A tryptophan on a helix of the target, next to a short stretch of beta strand, was the landmark of this site. The target was a DUF1292 domain-containing protein from a Bacillota bacterium, possibly a single domain of it, and the binder was a 123-residue nanobody. Both the structures and the effects on binding came from computer prediction, so they are presumably fair guesses, but none was measured.

Target sequence: MGENKTIKIFDENGVEKEVEVIAYFTLAMNNKDYLIYTENKTDANGNVEVYTSEVAHRDDNTTELLGVDDDNVWAEIKKVMIEIAKDGE

Starting nanobody: QVQLVESGGGLAKPGGSLRLSCVATGTLYDDNYWGWYRQAPGKDRELVAEIDSDGTTKYADSVKGRFTISRDDAKNAVYLQMSDLKSEDTAVYYCNIIDVSDNGSRLRADKYWGQGTRVTVSS

In silico complex, binder last:
């Protein structure tokens, strides 16, 4: 089992959430950071749900999560999701 | 709601062949993974073969060269062609899907299992 890590983020409404980090990585092609995280929501069947974001590091030392709209990044994230689901239940 | 229906199991002789089918009812997304697993009496369920959305396959060492997994996306189906059957292939065979869907930044991996189809290999 890998390292369990949580971080605090702020949603669109400025509400603080604590989320579990599944993966955090920098892509060499664009030198941007990406986060796969979960709010620990699992449905009644044990299915896994995650969120994905680009990580923007702001000048005031805050972190903002942006949408992922690069198809190549999206494809990599989906592969990670399948591996997580295989290892889960 | 996705449901899986396996078929094609039955009784075979050593050296014989069977073709298992698994058909998904309902709607699948584009990114999915299919697997065949088996469970013999008194043993843990084990992976037999898998195929991803790119068509990449992987097999357990015990079945390499004898079993072939394939998929037909138009029919929402996966197949396991079993050849040169041996008594140790006797088990209940289960179909598994991991189907990945997205909605904005949200991803879900939904897992589905079939009820199993019995394969018996005996003289």
């Amino acid at each position: 089992m890998g390292e369990n890590k949580t971080i605090k983020i702020f949603d669109e409404n400025g509400v603080e959430k604590e989320v579990e980090v599944i993966a955090y990585f920098t892509l060499a092609m664009n030198n941007k950071d990406y986060l796969i995280y979960t709010e620990n929501k699992t449905d009644a069947n044990g299915n896994v749900e995650v969120y994905t974001s680009e990580v923007a590091h702001r000048d005031d030392n805050t972190t903002e999560l942006l949408g992922v709209d690069d198809d190549n990044v999206w494809a990599e994230i989906k592969k990670v999701m399948i591996e997580i689901a295989k290892d889960g239940e | 709601q996705v449901q899986l229906v396996e078929s094609g199991g039955g009784l075979a002789k050593p050296g014989g062949s069977l073709r298992l089918s698994c058909v998904a009812t309902g709607t699948l997304y584009d990114d999915n993974y299919w697997g065949w697993y088996r469970q013999a009496p008194g043993k843990d369920r084990e992976l037999v073969a898998e195929i991803d959305s790119d068509g990449t396959t992987k097999y357990a060492d015990s079945v390499k060269g004898r079993f072939t997994i394939s998929r037909d996306d138009a029919k929402n189906a996966v197949y396991l062609q079993m050849s040169d059957l041996k008594s140790e292939d006797t088990a209940v065979y289960y179909c598994n899907i991991i189907d990945v869907s997205d909605n904005g930044s949200r991803l879900r991996a939904d897992k589905y299992w079939g009820q199993g189809t019995r394969v018996t290999v005996s003289s």

Numbering runs sequentially along each chain and follows no antibody scheme. In the starting model, the binder's CDR3 paired backbone to backbone with target Val48, Val50 and Thr52, and set Leu107 against target Trp74. Other CDR residues covered the target's helical face from Lys78 to Lys86. Each variant was compared with the parent sequence, meaning the best design up to that point.

S105K, in CDR3, was predicted to leave binding about the same. Ser105 had formed a backbone hydrogen bond with target Thr52, whereas the lysine only grazed that strand and Trp74. Binder Leu107 also lost contact with Thr52. These losses were apparently tolerable, but the mutation was not kept.

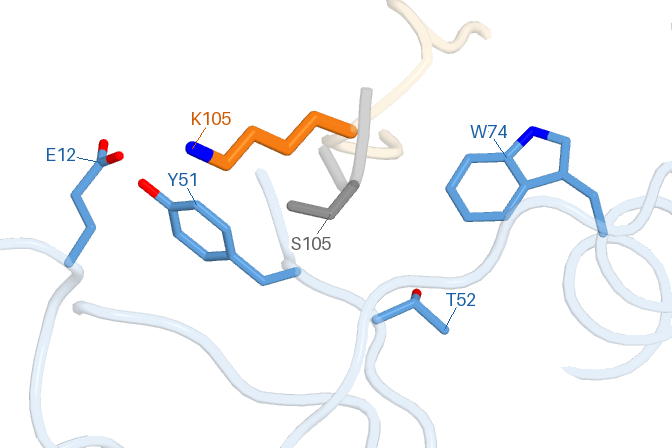
S105K near target Tyr51, Thr52 and Trp74, with the old side chain in gray, the new one in orange and target residues in blue. Throughout, dashed lines are the polar contacts of just the one model drawn; the text counts only contacts that most of the models share.

D31F, in CDR1, was predicted to strengthen binding. Asp31 had formed a salt bridge with target Lys78. The phenylalanine gave up that charge pair and lay across target Ala75, Lys78, Lys79 and Ile82. Lysines have long hydrocarbon stems, so this charged-looking patch probably suited a nonpolar partner. The variant became the parent sequence.

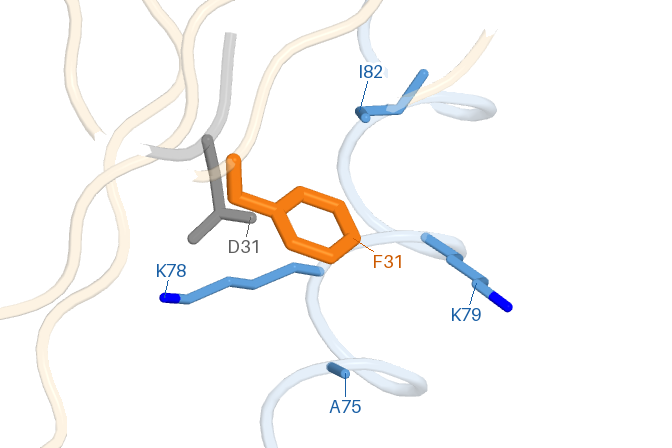
D31F with target Ala75, Lys78, Lys79 and Ile82.

For F31A + G104T, the predicted effect was negative. Ala31 reached only target Lys78, while CDR3 position 104 just brushed target Trp74 as either glycine or threonine. Reduced coverage of the helix is a plausible cause, but threonine could also have constrained the loop, and the two mutations were not separated. Both were dropped.

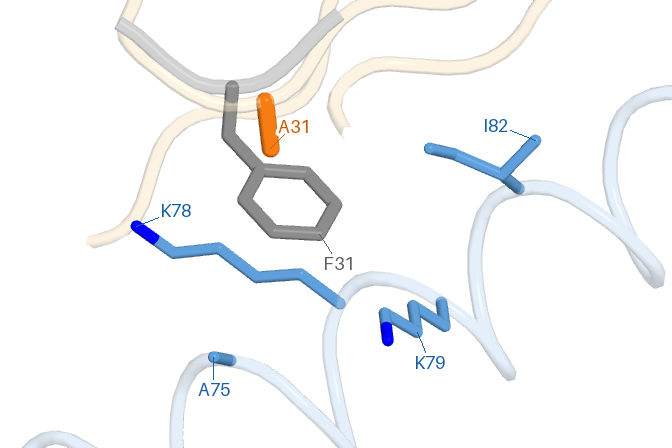
F31A with target Ala75, Lys78, Lys79 and Ile82.

R106S made no appreciable difference to predicted binding. This CDR3 arginine had paired with target Asp43 and rested on Tyr51. Serine kept only the Tyr51 contact, suggesting that the salt bridge added little. The parent sequence retained Arg106.

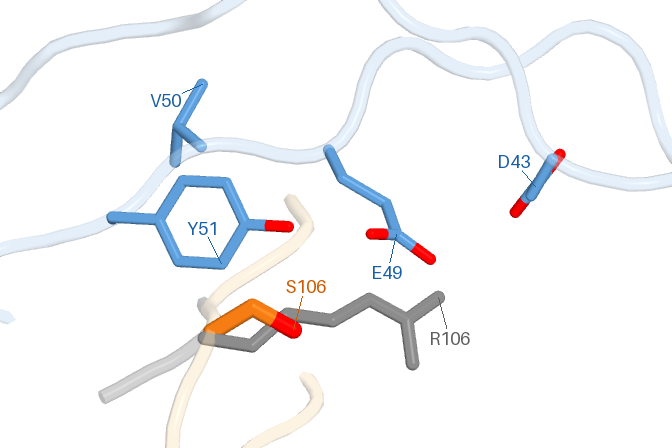
R106S beside target Asp43, Glu49, Val50 and Tyr51.

E50M, in CDR2, was predicted to diminish binding and was discarded. Binder Glu50 had formed a salt bridge with target Lys86, and methionine found no stable contact in its place. The charged tip of this lysine seemed to need an acidic partner.

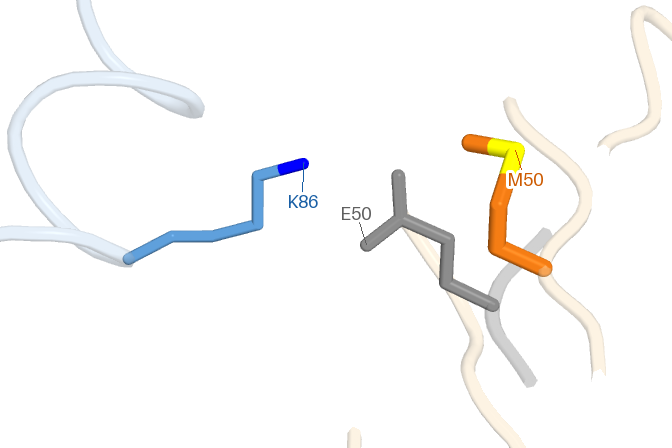
E50M and target Lys86.

R108G was also predicted to weaken binding, so it was set aside. In CDR3, Arg108 had paired with target Asp43, while glycine merely skimmed target Met81. On either side, binder Leu107 lost target Thr52 and binder Ala109 lost Met81, although Leu107 picked up Met81. The cost may have come from the missing salt bridge or from glycine's flexibility in a segment that paired with a target strand.

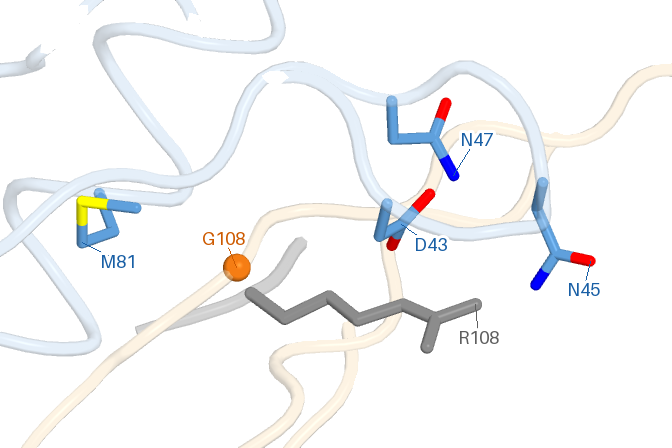
R108G near target Asp43, Asn45, Asn47 and Met81.

The predicted effect of E50T was strongly negative, and Glu50 stayed. Like methionine, threonine lost the salt bridge to target Lys86 and made no lasting contact of its own. This supported a need for the acid, though the contacts did not explain why threonine fared worse than methionine.

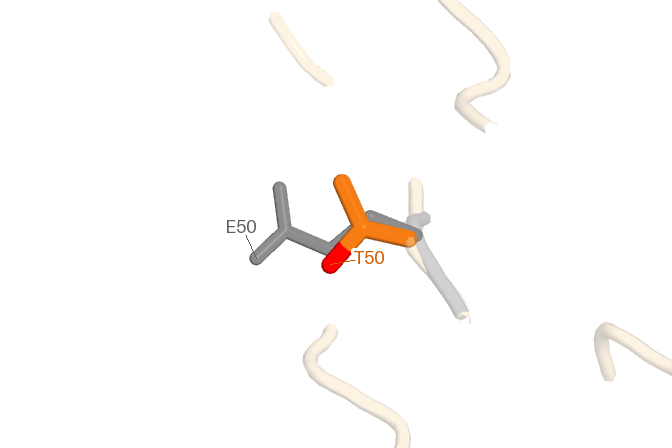
E50T, with the old binder laid onto the new pose and no target residue close enough to be drawn.

I98F, at the base of CDR3, was predicted to weaken binding severely and was rejected. Ile98 had fitted against target Ile82, Ala85 and Lys86. With phenylalanine, the complex could not be modelled with confidence, so there were no reliable new contacts to inspect. The ring may have been too large for the space against the helix.

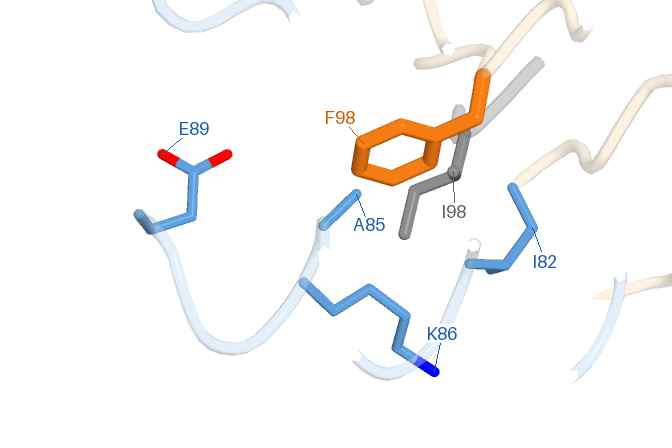
I98F with target Ile82, Ala85, Lys86 and Glu89.

R108S + K111N, both in CDR3, was predicted to boost binding. Ser108 lost the salt bridge to target Asp43 and had no steady partner, while binder Arg106 now packed against Asp43. Lys111 had hydrogen-bonded to the backbone of target Ala85; asparagine instead touched and hydrogen-bonded to target Glu89. Neither mutation could be credited alone. Still, the Arg108 salt bridge was evidently dispensable here, which made flexibility a more attractive explanation for the glycine result. Both mutations entered the parent sequence.

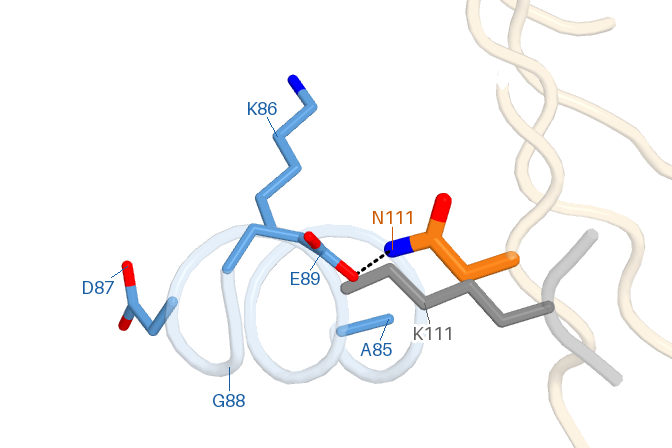
K111N beside target Ala85, Lys86, Asp87, Gly88 and Glu89.

With N111H, predicted binding was essentially unchanged. Histidine stayed against target Glu89 but moved its hydrogen bond to the backbone of target Ala85, on which it also rested. The position seemed to accept either polar arrangement, and Asn111 remained.

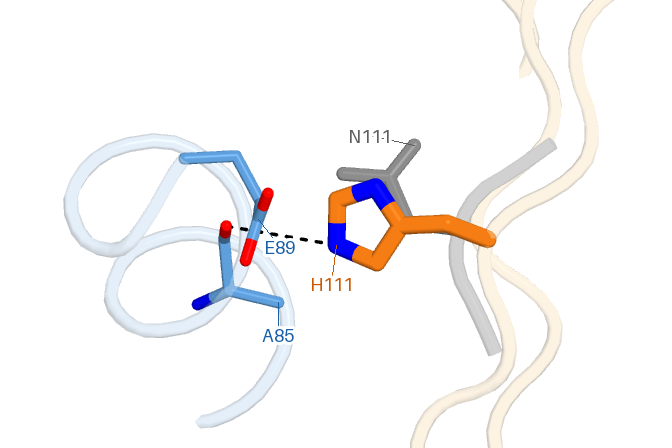
N111H with target Ala85 and Glu89.

L107Y was predicted to diminish binding sharply. Leu107 had sat among target Ile36, Thr52, Trp74 and Met81, with its backbone bonded to target Val50. The tyrosine variant gave no trustworthy binding geometry. This largely nonpolar pocket between strands and helix probably had no room for a rigid ring with a hydroxyl, and leucine was kept.

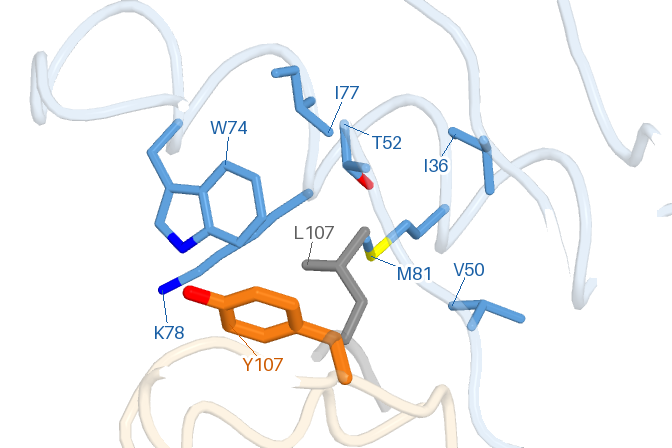
L107Y among target Ile36, Val50, Thr52, Trp74, Ile77, Lys78 and Met81.

Y33K, in CDR1, had a large negative predicted effect and was not adopted. Tyr33 had lain against target Ile82 and Lys86. Lysine kept the Ile82 contact and gained a salt bridge to target Glu83, but brought its positive charge close to Lys86. Repulsion and the loss of the aromatic surface likely outweighed the new charge pair.

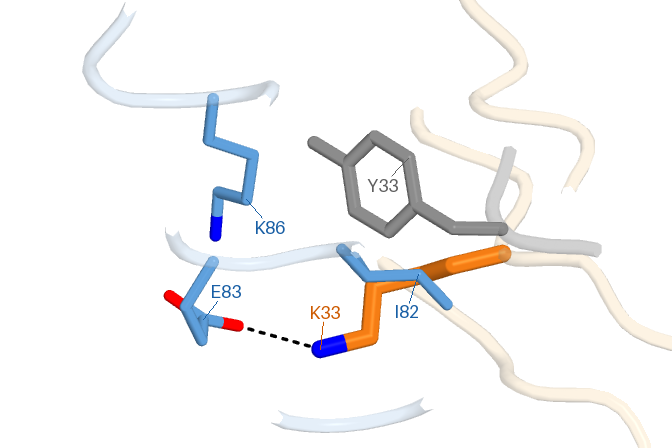
Y33K with target Ile82, Glu83 and Lys86.

S105R was predicted to weaken binding greatly, leaving Ser105 in place. Arginine lost the backbone hydrogen bond to target Thr52 and made only glancing contacts, extending to target Val68 and Asp69. Binder Leu107 lost target Ile36 and Thr52, and binder Arg106 no longer packed on target Asp43. Lysine had lost the same hydrogen bond without penalty in an earlier background, so that loss alone was a poor explanation. The bulkier arginine may have disturbed the seating of the loop.

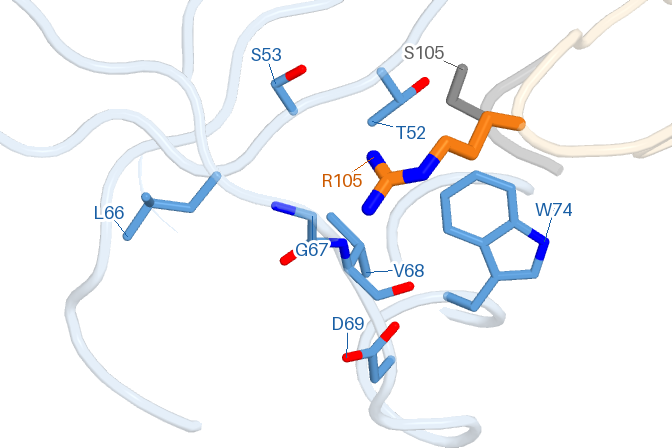
S105R near target Thr52, Ser53, Val68, Asp69 and Trp74.

For D102N, in CDR3, the predicted effect was positive. Asp102 had packed against target Trp74 and Lys78 and formed a salt bridge with the lysine. Asparagine preserved the packing and replaced the salt bridge with a hydrogen bond. Nearby, binder Val100 gained target Met81 and binder Leu107 gained target Ile77. A neutral amide is easier to shield from water than a carboxylate, which may have let the loop settle closer. This variant became the parent sequence.

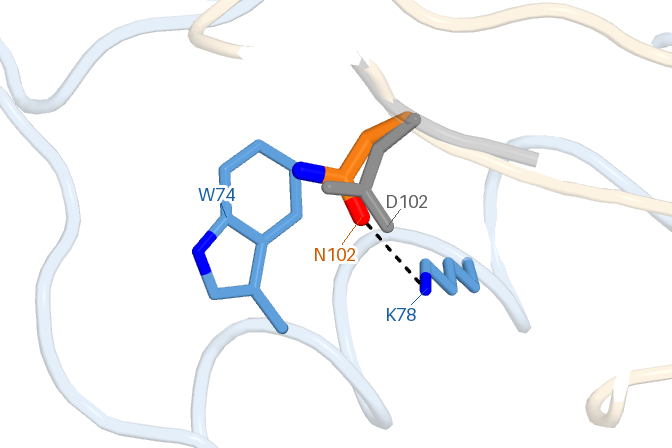
D102N with target Trp74 and Lys78.

V100N was predicted to diminish binding substantially and was dropped. In CDR3, Val100 had covered target Lys78, Met81 and Ile82. Asparagine hydrogen-bonded to the backbone of Lys78 but lost Met81, and binder Leu107 lost target Ile77. The amide that suited position 102 was probably too polar for this greasy stretch of helix.

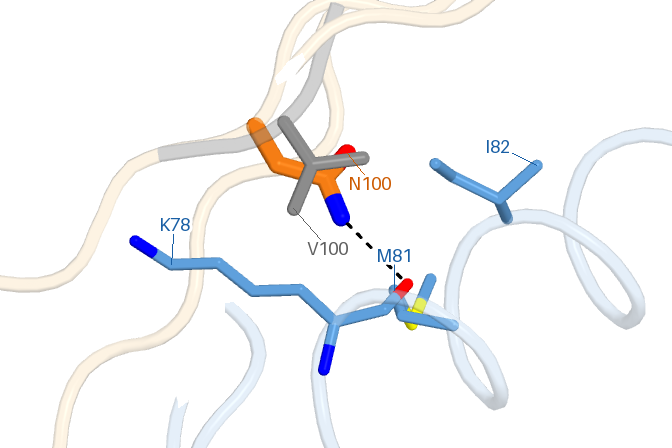
V100N with target Lys78, Met81 and Ile82.

F31M had a neutral predicted effect, and Phe31 was retained. Methionine kept target Ala75, Lys78 and Ile82 but lost Lys79, while binder Asp30 gained a salt bridge to Lys78. An aromatic ring did not appear essential.

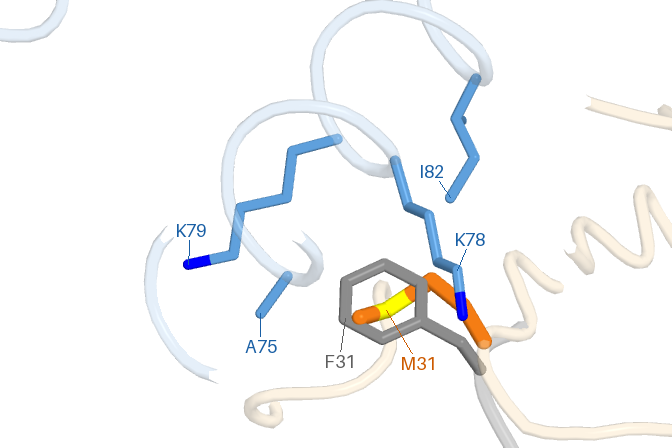
F31M with target Ala75, Lys78, Lys79 and Ile82.

F31V likewise left predicted binding about level and did not replace the parent sequence. Valine touched only target Ala75 and Lys78, giving up Lys79 and Ile82. Modest nonpolar bulk therefore seemed sufficient at position 31, and the full reach of phenylalanine was optional.

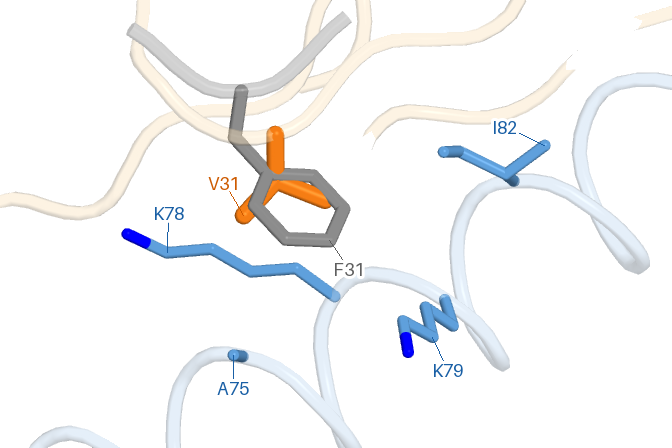
F31V with target Ala75, Lys78, Lys79 and Ile82.

The best design overall was D31F + D102N + R108S + K111N. It was predicted to bind far more strongly than the starting nanobody, and its interface was modelled with confidence. In that model, binder Asp54 also paired with target Lys79 and framework Trp113 rested on target Glu89, while Ser108 and Asn111 showed no steady contacts.

Final nanobody: QVQLVESGGGLAKPGGSLRLSCVATGTLYDFNYWGWYRQAPGKDRELVAEIDSDGTTKYADSVKGRFTISRDDAKNAVYLQMSDLKSEDTAVYYCNIIDVSNNGSRLSADNYWGQGTRVTVSS

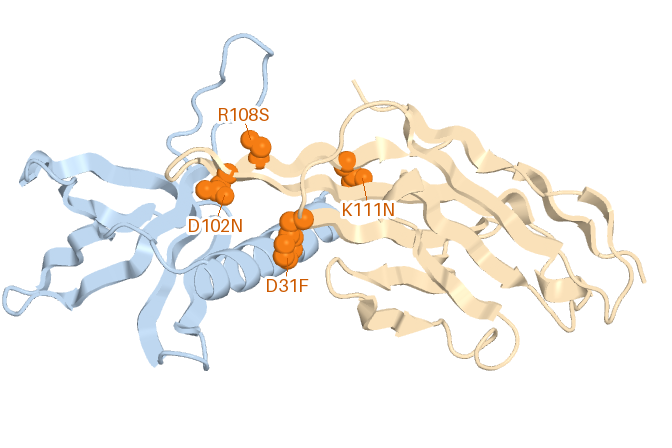
The final complex, with the target in pale blue, the binder in pale orange and the side chains that differ from the start as orange spheres.

For this target, the predictions favored a CDR3 paired with the target strand and anchored by Leu107 in the pocket beside target Trp74. Along the target helix from Met81 to Lys86, they favored compact aliphatic side chains at binder positions 98 and 100, tyrosine at 33, and glutamate at 50 to meet Lys86. Around target Lys78, neutral residues did better than aspartates: phenylalanine, methionine or valine at binder position 31, and asparagine at 102. Binder positions 106 and 111 were more forgiving, and serine at 108 did well together with Asn111. The predictions argued against aromatic rings at binder positions 98 and 107, a polar residue at 100, lysine at 33, arginine at 105, glycine at 108 and removal of the acid at 50.